A binder to this site on the addiction module antidote protein from Pseudomonadota faces a mixed chemical problem. The surface is mostly helical, with valine, leucine and alanine lying beside lysine, arginine and aspartate. Covering the nonpolar groups releases water favorably, but covering a charge is costly unless it finds a partner.

Target sequence: MSESGSSHDSLSPVDLKLLQKAFATGDQAVIVDALGVVARAKGMTAVAQATGVTRKALYIALGEGGNPRFSTLLAVADALGFRLQVAEKK

Starting nanobody sequence: QVQLQESGGGLVQPGGSLRLSCSASGSISGFASMGWYRQALGKQRELVANIFIRGFEFYIDSVKGRFTISRDNAKNMVYLQMNSLKPEDTAVYFCNAYPAVYSPSGNDSPYWGQGTQVTVSS

Predicted starting complex, target first:
Amino acid sequence: MSESGSSHDSLSPVDLKLLQKAFATGDQAVIVDALGVVARAKGMTAVAQATGVTRKALYIALGEGGNPRFSTLLAVADALGFRLQVAEKK
Amino acid sequence: QVQLQESGGGLVQPGGSLRLSCSASGSISGFASMGWYRQALGKQRELVANIFIRGFEFYIDSVKGRFTISRDNAKNMVYLQMNSLKPEDTAVYFCNAYPAVYSPSGNDSPYWGQGTQVTVSS
């Protein structure tokens, strides 16, 4: 029997690829937009609950012109099911 | 209320091309993203391509290099140019859009069009 809270699975391969491609650009606007796309697809209410950020604050942070605090970015990453790693820049 | 309407579907032979169009009754600059999904008979709806408000494009692997998503904010249009079509591309194609602006009502649901049939028949 699955719980509704346990219906979270790993980040989908498509969403992971989208995020990887966005982060690889190094462009804040693209990265924020990608986080926003994935968060909206997962459900902004669910992400807000998981991050402890209000739905309104999430729409602002992950919307056009958004500049989330780094703490918000880390919380969103955790809620969406991915973590940040460091790679050498060529 | 926002309404999305697709057009441009049809019957084509393998290797053919189609251009799908999606018109919005409101400004598409009010959406965080717009995209195309497809649903083949007996299958679940799947993402095909997304375009972000600032123009970043994302495609699933099976269509990359063959399909191109674009938007024209002045005309409130989103397009999907589909080239080198294959029988496995046969599906109903849906345009969708996610609202950019917070709604106190708590409705985060995307808007969907009615769909347009694409049939690739050998």

All structures and outcomes here, however plausible, are computed rather than measured. Numbering is sequential along each chain and follows no antibody scheme. Every mutation is in the binder, and each variant is made from the incumbent, the best design so far, which stays until bettered.

## Variant 1

Problem: Is Arg54→Val with Asp108→Leu predicted to improve on the starting design?

Solution: No, it is a large step backward. Binder Arg54 in CDR2 forms a salt bridge with target Asp33, while Asp108 in CDR3 pairs with target Arg55 and hydrogen-bonds to Thr45 and Tyr59. Nonpolar side chains cannot make these bonds, though the variant's own contacts are uncertain.

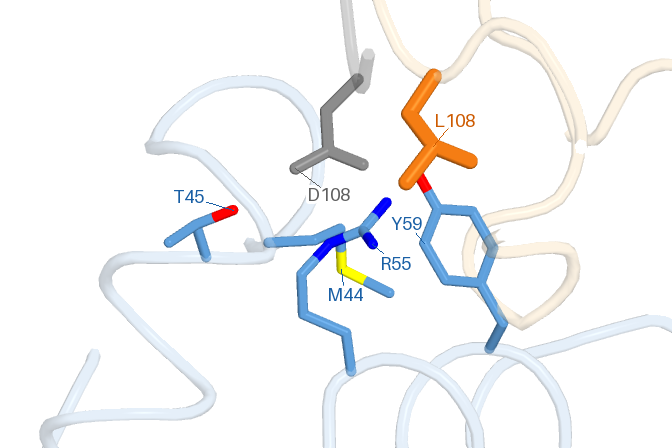
Asp108→Leu laid onto the earlier pose, with the old side chain gray, the new orange, and target Met44, Thr45, Arg55 and Tyr59 blue. Each close-up shows one of several predicted models, with close polar atoms joined by dashes; the text follows the consensus of the predictions, so the two can differ.

## Variant 2

Problem: Imagine the incumbent with Phe58→Trp and Tyr98→Asp. How would its affinity compare?

Solution: Predicted affinity is lower. In CDR2, Trp58 trades target Lys17 for Lys21. In CDR3, Asp98 gains a salt bridge to target Arg40 but leaves Ala41, and binder Pro99 and Ala100 lose their backbone hydrogen bonds to Arg40. The new charge pair may not repay those losses.

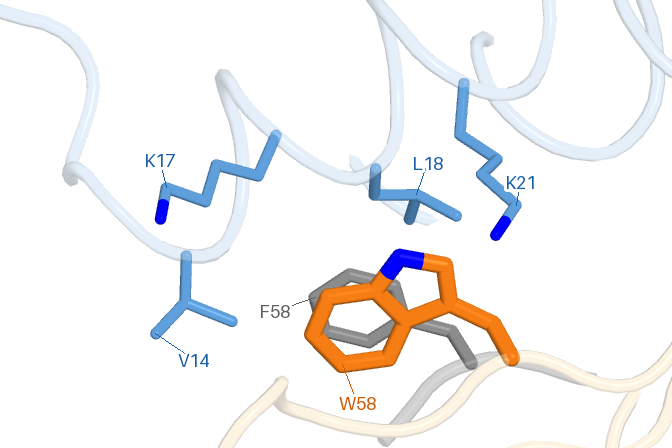
Phe58→Trp beside target Val14, Lys17, Leu18 and Lys21.

## Variant 3

Problem: Do Phe52→Tyr and Ile53→Tyr make a stronger or weaker binder?

Solution: Weaker, by prediction. In CDR2, Phe52 rests against target Leu18, Asp33, Ala34 and Val37. Tyr52 loses Leu18 and Ala34, suggesting that its hydroxyl suits this largely nonpolar patch poorly. Binder position 53 touches target Glu64 either way.

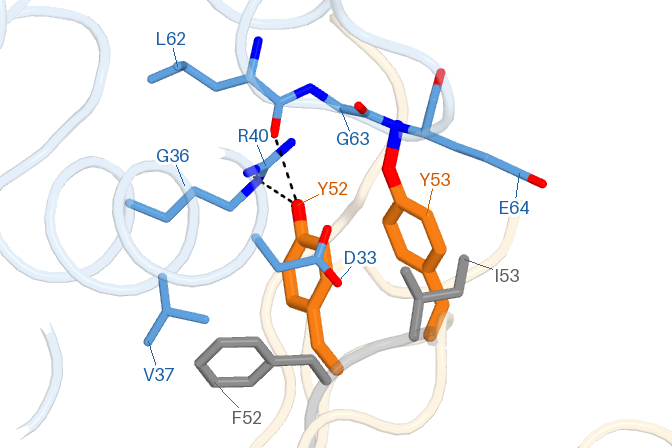
Phe52→Tyr and Ile53→Tyr near target Asp33, Val37 and Glu64.

## Variant 4

Problem: Is Arg54→Tyr with Pro99→Tyr predicted to be an improvement?

Solution: No, a step backward. Tyr54 lacks the charge that pairs with target Asp33, and replacing rigid Pro99 may loosen the CDR3 backbone that bonds to target Arg40. With no reliable placement of the variant, both explanations are tentative.

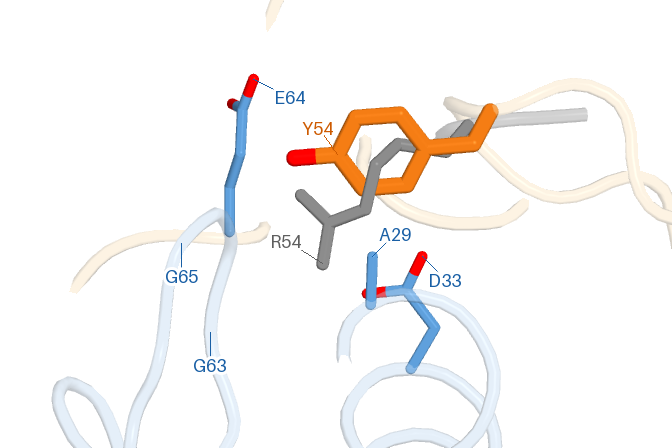
Arg54→Tyr near target Ala29 and Asp33.

## Variant 5

Problem: Suppose the incumbent carries Phe52→Lys and Arg54→Asn. What happens to affinity?

Solution: It is predicted to fall sharply. The new arrangement is uncertain, but Lys52 brings a charge where a ring covers target Leu18 and Val37, which is plausibly costly. The share due to Asn54 cannot be separated.

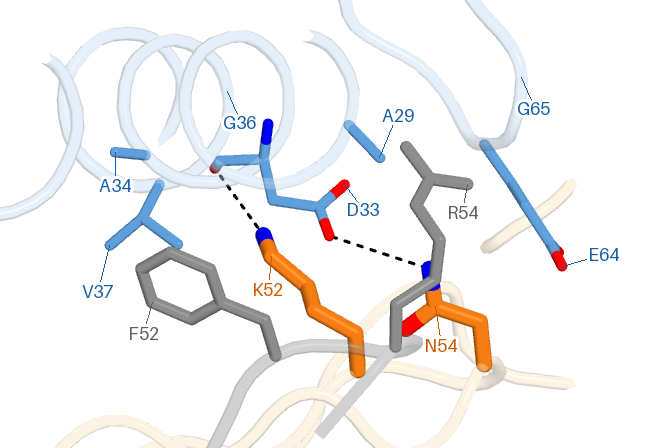
Phe52→Lys and Arg54→Asn near target Ala29, Asp33, Ala34 and Val37.

## Variant 6

Problem: Is the variant with Ser29→Gln and Tyr102→Trp stronger or weaker?

Solution: It is predicted to be much stronger, and becomes the incumbent. In CDR3, Tyr102 lies against target Arg55, Lys56 and Tyr59, whereas Trp102 meets Arg40, Met44 and Tyr59. The broader ring may cover this surface better. Position 29 in CDR1 makes no lasting contact either way, so tryptophan is the likelier cause, although neither mutation is tested alone.

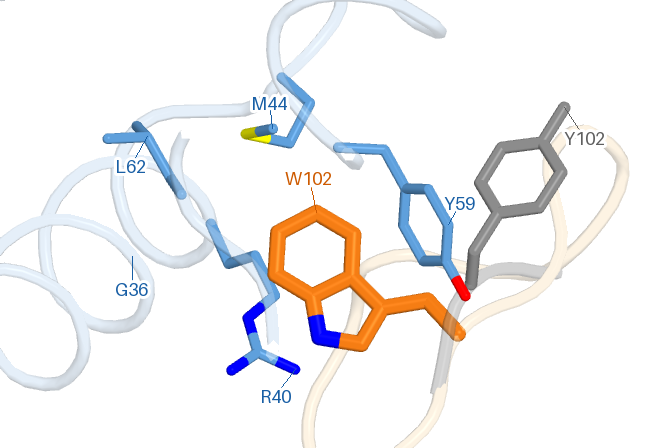
Tyr102→Trp near target Arg40, Met44 and Tyr59, with the old binder laid onto the new pose.

## Variant 7

Problem: Are Ala32→Ile and Tyr98→Trp predicted to improve on the incumbent?

Solution: Yes, and both are carried forward. In CDR1, Ala32 only grazes target Arg40, while Ile32 settles against Asp33. Trp98 keeps target Val37 and Arg40 and adds Ala41. Either larger side chain, or both, may fill spare room at the interface.

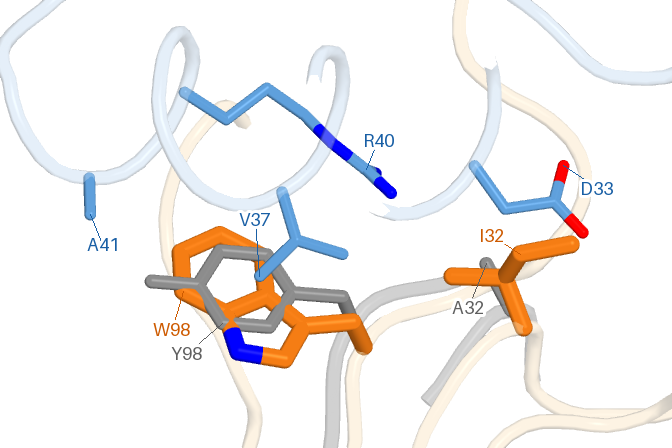
Ala32→Ile and Tyr98→Trp beside target Asp33, Val37, Arg40 and Ala41.

## Variant 8

Problem: Imagine changing only Phe56→Tyr and Phe58→Ile. How would affinity compare?

Solution: Computed affinity is far lower. In CDR2, Phe56 nestles among target Leu18, Lys21, Ala22, Thr25 and Val30. Tyr56 keeps only Val30 of these and hydrogen-bonds to Asp27. Ile58 shifts away from target Val14 and Lys17. The hydrogen bond seems a poor exchange for the original aromatic packing.

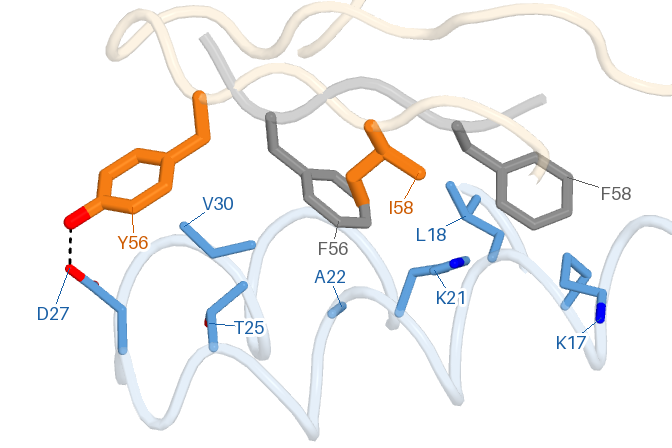
Phe56→Tyr and Phe58→Ile near target Leu18, Lys21, Asp27 and Val30.

## Variant 9

Problem: Do Ile32→Val and Ser103→Thr strengthen or weaken binding?

Solution: Neither: the prediction is about on par, and the incumbent stays. Val32 still touches target Asp33, and position 103 in CDR3 still just brushes target Arg55, consistent with conservative changes.

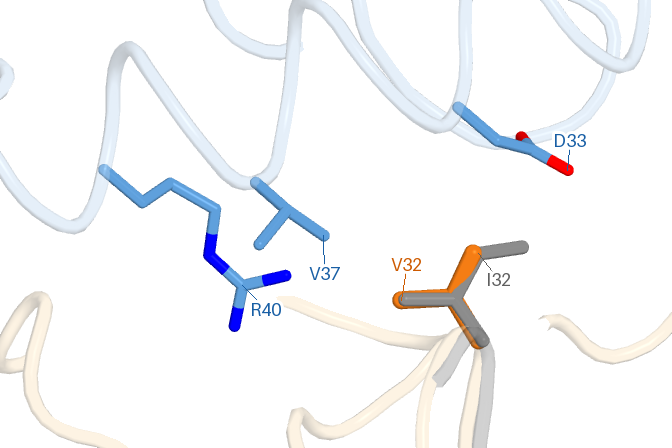
Ile32→Val beside target Asp33, Val37 and Arg40.

## Variant 10

Problem: Is Phe56→Pro with Asp108→Val expected to be an improvement?

Solution: No, a large step backward. The mutations remove the ring lying between target Leu18 and Val30 and the charge paired with target Arg55. Either loss could matter, but the variant cannot be placed reliably.

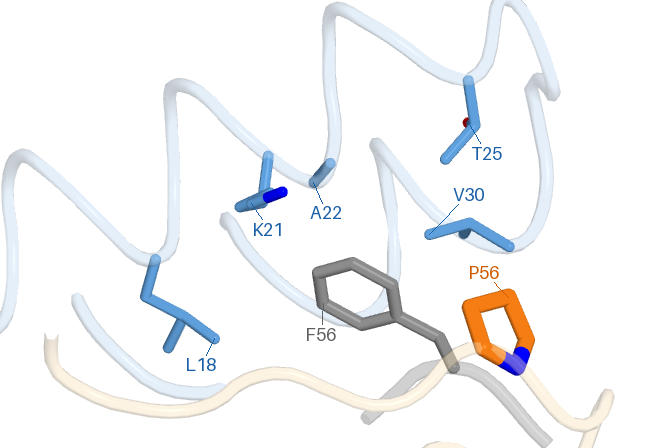
Phe56→Pro near target Leu18, Lys21 and Val30.

## Variant 11

Problem: Picture the incumbent with Phe58→Tyr and Asp108→Glu. How would its affinity compare?

Solution: Modelled affinity is lower. Tyr58 loses target Val14, perhaps because of its polar hydroxyl. Glu108 keeps the salt bridge to target Arg55 and adds a hydrogen bond to Tyr59, so its contacts reveal no penalty, though its extra length could carry one.

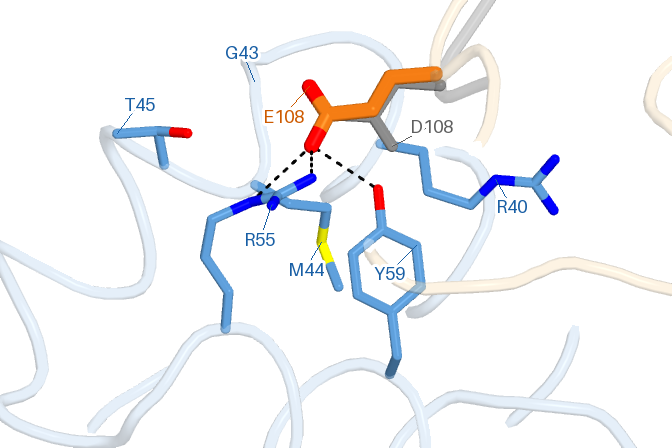
Asp108→Glu beside target Met44, Arg55 and Tyr59.

## Variant 12

Problem: Is the variant with Phe56→Gly and Ser103→His stronger or weaker?

Solution: Much weaker, by prediction. Neither new residue holds a contact, and binder Phe58 and Ile60 lose target Val14. Since Ser103 hardly meets the target to begin with, removing the well-packed Phe56 ring is probably the larger loss.

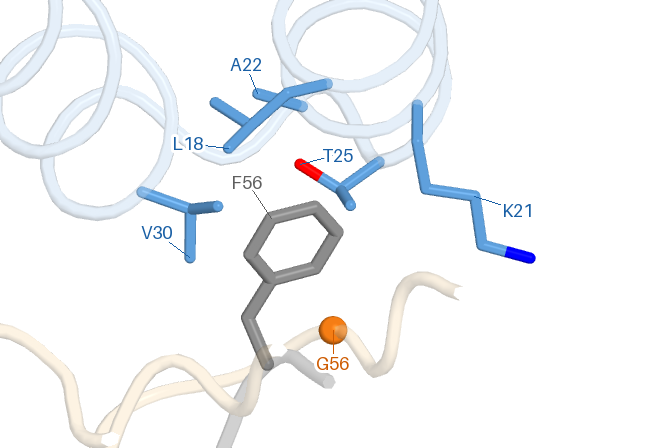
Phe56→Gly near target Leu18, Ala22 and Val30.

## Variant 13

Problem: Are Phe52→Asp and Gly106→Gln predicted to improve on the incumbent?

Solution: No, they are a large step backward. No dependable structure emerges, but a carboxylate replacing Phe52 would face nonpolar target Leu18 and Val37 and the like charge of Asp33. Gly106 only skims target Arg55, though CDR3 may need its flexibility.

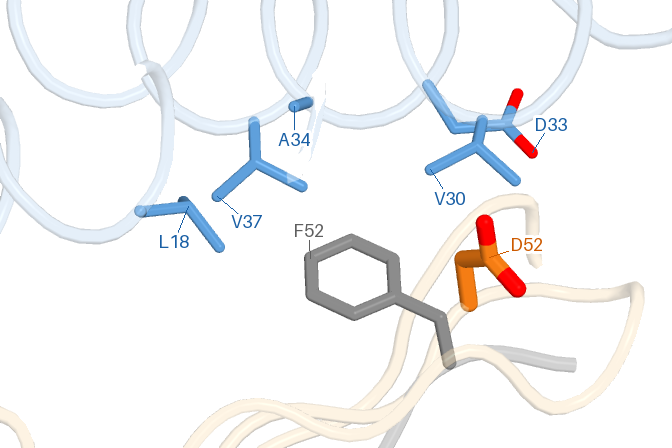
Phe52→Asp near target Leu18, Asp33 and Val37.

## Variant 14

Problem: Suppose the only differences are Ile32→Val and Phe58→Ser. What happens to affinity?

Solution: Predicted affinity is far lower. Phe58 covers target Val14, Lys17 and Leu18, whereas small, polar Ser58 scarcely reaches that helix. Val32 keeps its contact and is tolerated in variant 9, which points to the missing ring.

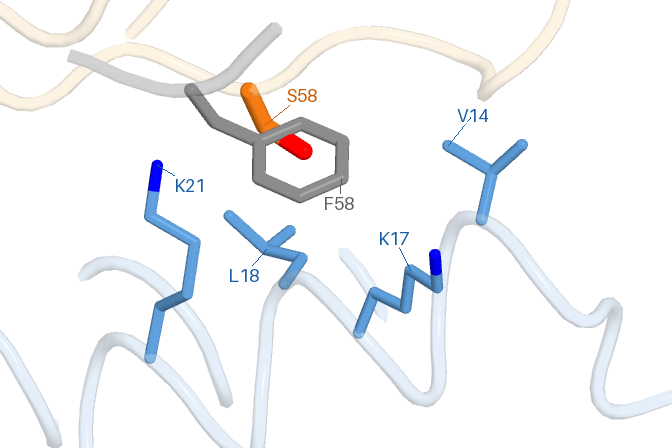
Phe58→Ser near target Val14, Lys17, Leu18 and Lys21.

## Variant 15

Problem: Do Ile53→Arg and Phe58→Trp make a stronger or weaker binder?

Solution: The prediction is much weaker. Arg53 gains salt bridges to target Asp33 and Glu64, but Trp58 trades target Val14 for Lys21, and binder Pro104 loses its backbone hydrogen bond to target Arg55. The salt bridges may not repay the cost of shedding water, though the contacts do not fully explain so large a drop.

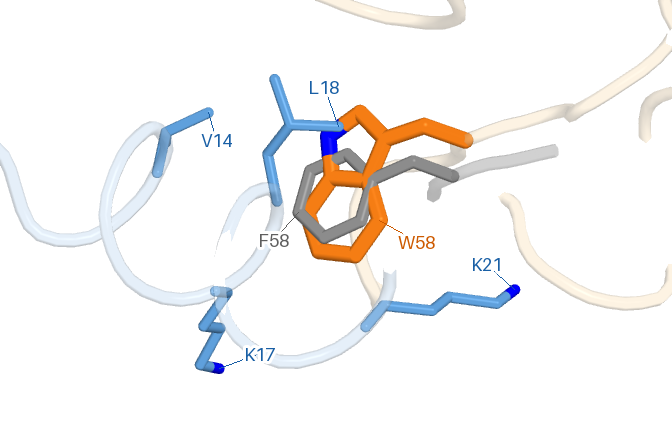
Phe58→Trp beside target Val14, Lys17, Leu18 and Lys21.

## Variant 16

Problem: Is Arg54→Thr with Ala100→Leu predicted to be an improvement?

Solution: Yes, and this variant becomes the incumbent. Thr54 gives up the salt bridge to target Asp33, keeps Ala29 and adds Val30. In CDR3, Leu100 leans on target Glu64, which alanine hardly reaches. Closer packing at either position may explain the gain, and the salt bridge appears dispensable here.

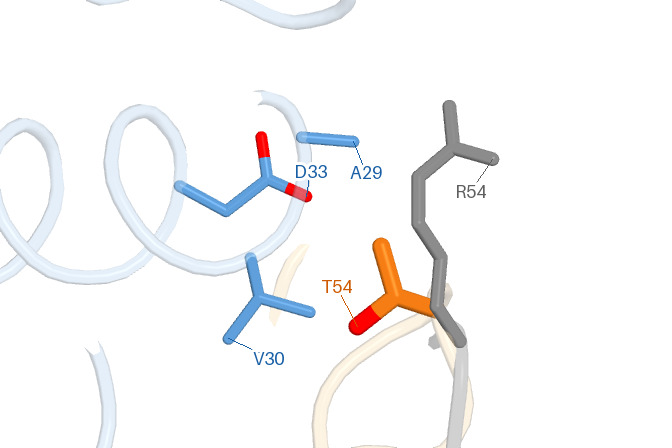
Arg54→Thr beside target Ala29, Val30 and Asp33.

## Variant 17

Problem: Imagine the incumbent with Ser33→Phe and Asp108→Lys. How would its affinity compare?

Solution: Computed affinity is far lower. Binder Phe33 in CDR1 gains packing against target Gly36, Val37 and Arg40, but Lys108 loses the salt bridge to target Arg55 and the hydrogen bonds to Tyr59 and the Met44 backbone. Repulsion from Arg55 is a likely cause, and the added ring may also disturb the fit.

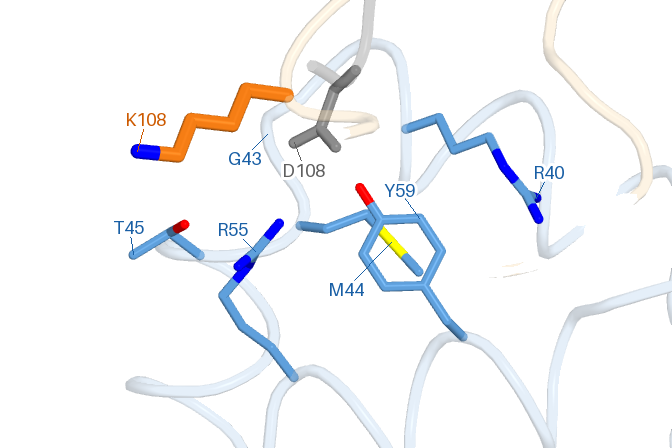
Asp108→Lys near target Met44, Arg55 and Tyr59.

## Variant 18

Problem: Is the variant with Ser109→Met and Pro110→Ile stronger or weaker?

Solution: Weaker, by prediction. Neither original CDR3 residue holds a target contact, and of the replacements only Met109 grazes target Arg40. The contacts do not explain the result, although losing proline might alter the loop's shape.

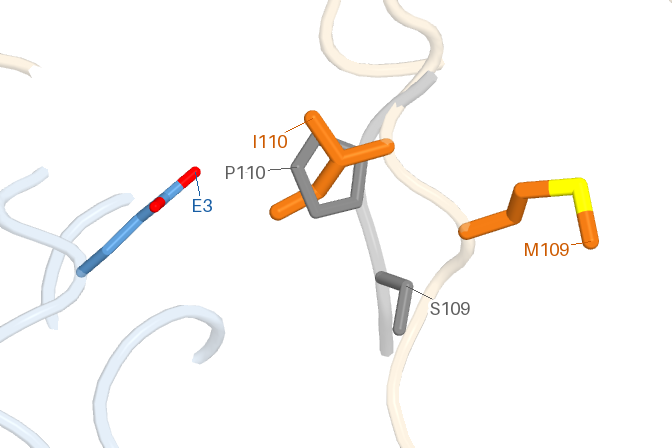
Ser109→Met and Pro110→Ile, shown with target Glu3.

## What this target wants

The best design is variant 16, predicted to bind far better than the start. It carries Ser29→Gln, Ala32→Ile, Arg54→Thr, Tyr98→Trp, Ala100→Leu and Tyr102→Trp.

Final sequence: QVQLQESGGGLVQPGGSLRLSCSASGSIQGFISMGWYRQALGKQRELVANIFITGFEFYIDSVKGRFTISRDNAKNMVYLQMNSLKPEDTAVYFCNAWPLVWSPSGNDSPYWGQGTQVTVSS

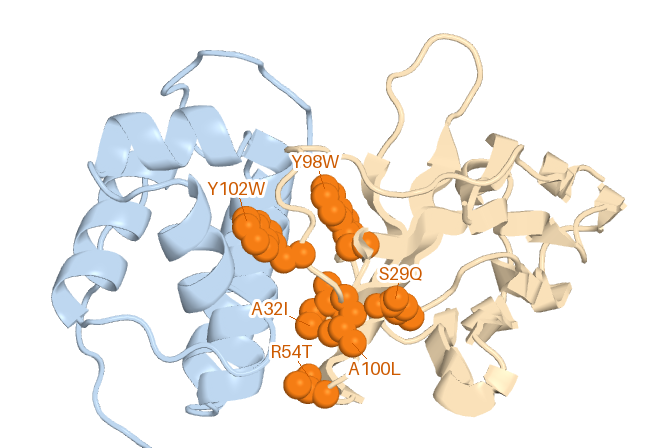
The final complex, with the target pale blue, the binder pale orange and side chains that differ from the start as orange spheres.

The predictions favor phenylalanines at binder positions 52, 56 and 58, covering target Val14, Leu18, Val30 and Val37. Every variant that replaces one fares worse, even with tyrosine or tryptophan, though each also carries a second mutation.

In CDR3, they favor tryptophan at 98 against target Val37, Arg40 and Ala41, tryptophan at 102 against target Tyr59, and aspartate at 108 paired with target Arg55. Around this core they favor uncharged packing from the binder: isoleucine or valine at 32, threonine at 54 and leucine at 100. The gains come in pairs, so individual credit remains an inference.

The predictions argue against shrinking the three phenylalanines or making them polar, removing or reversing the charge at 108, and giving up nonpolar packing in exchange for a new salt bridge or hydrogen bond.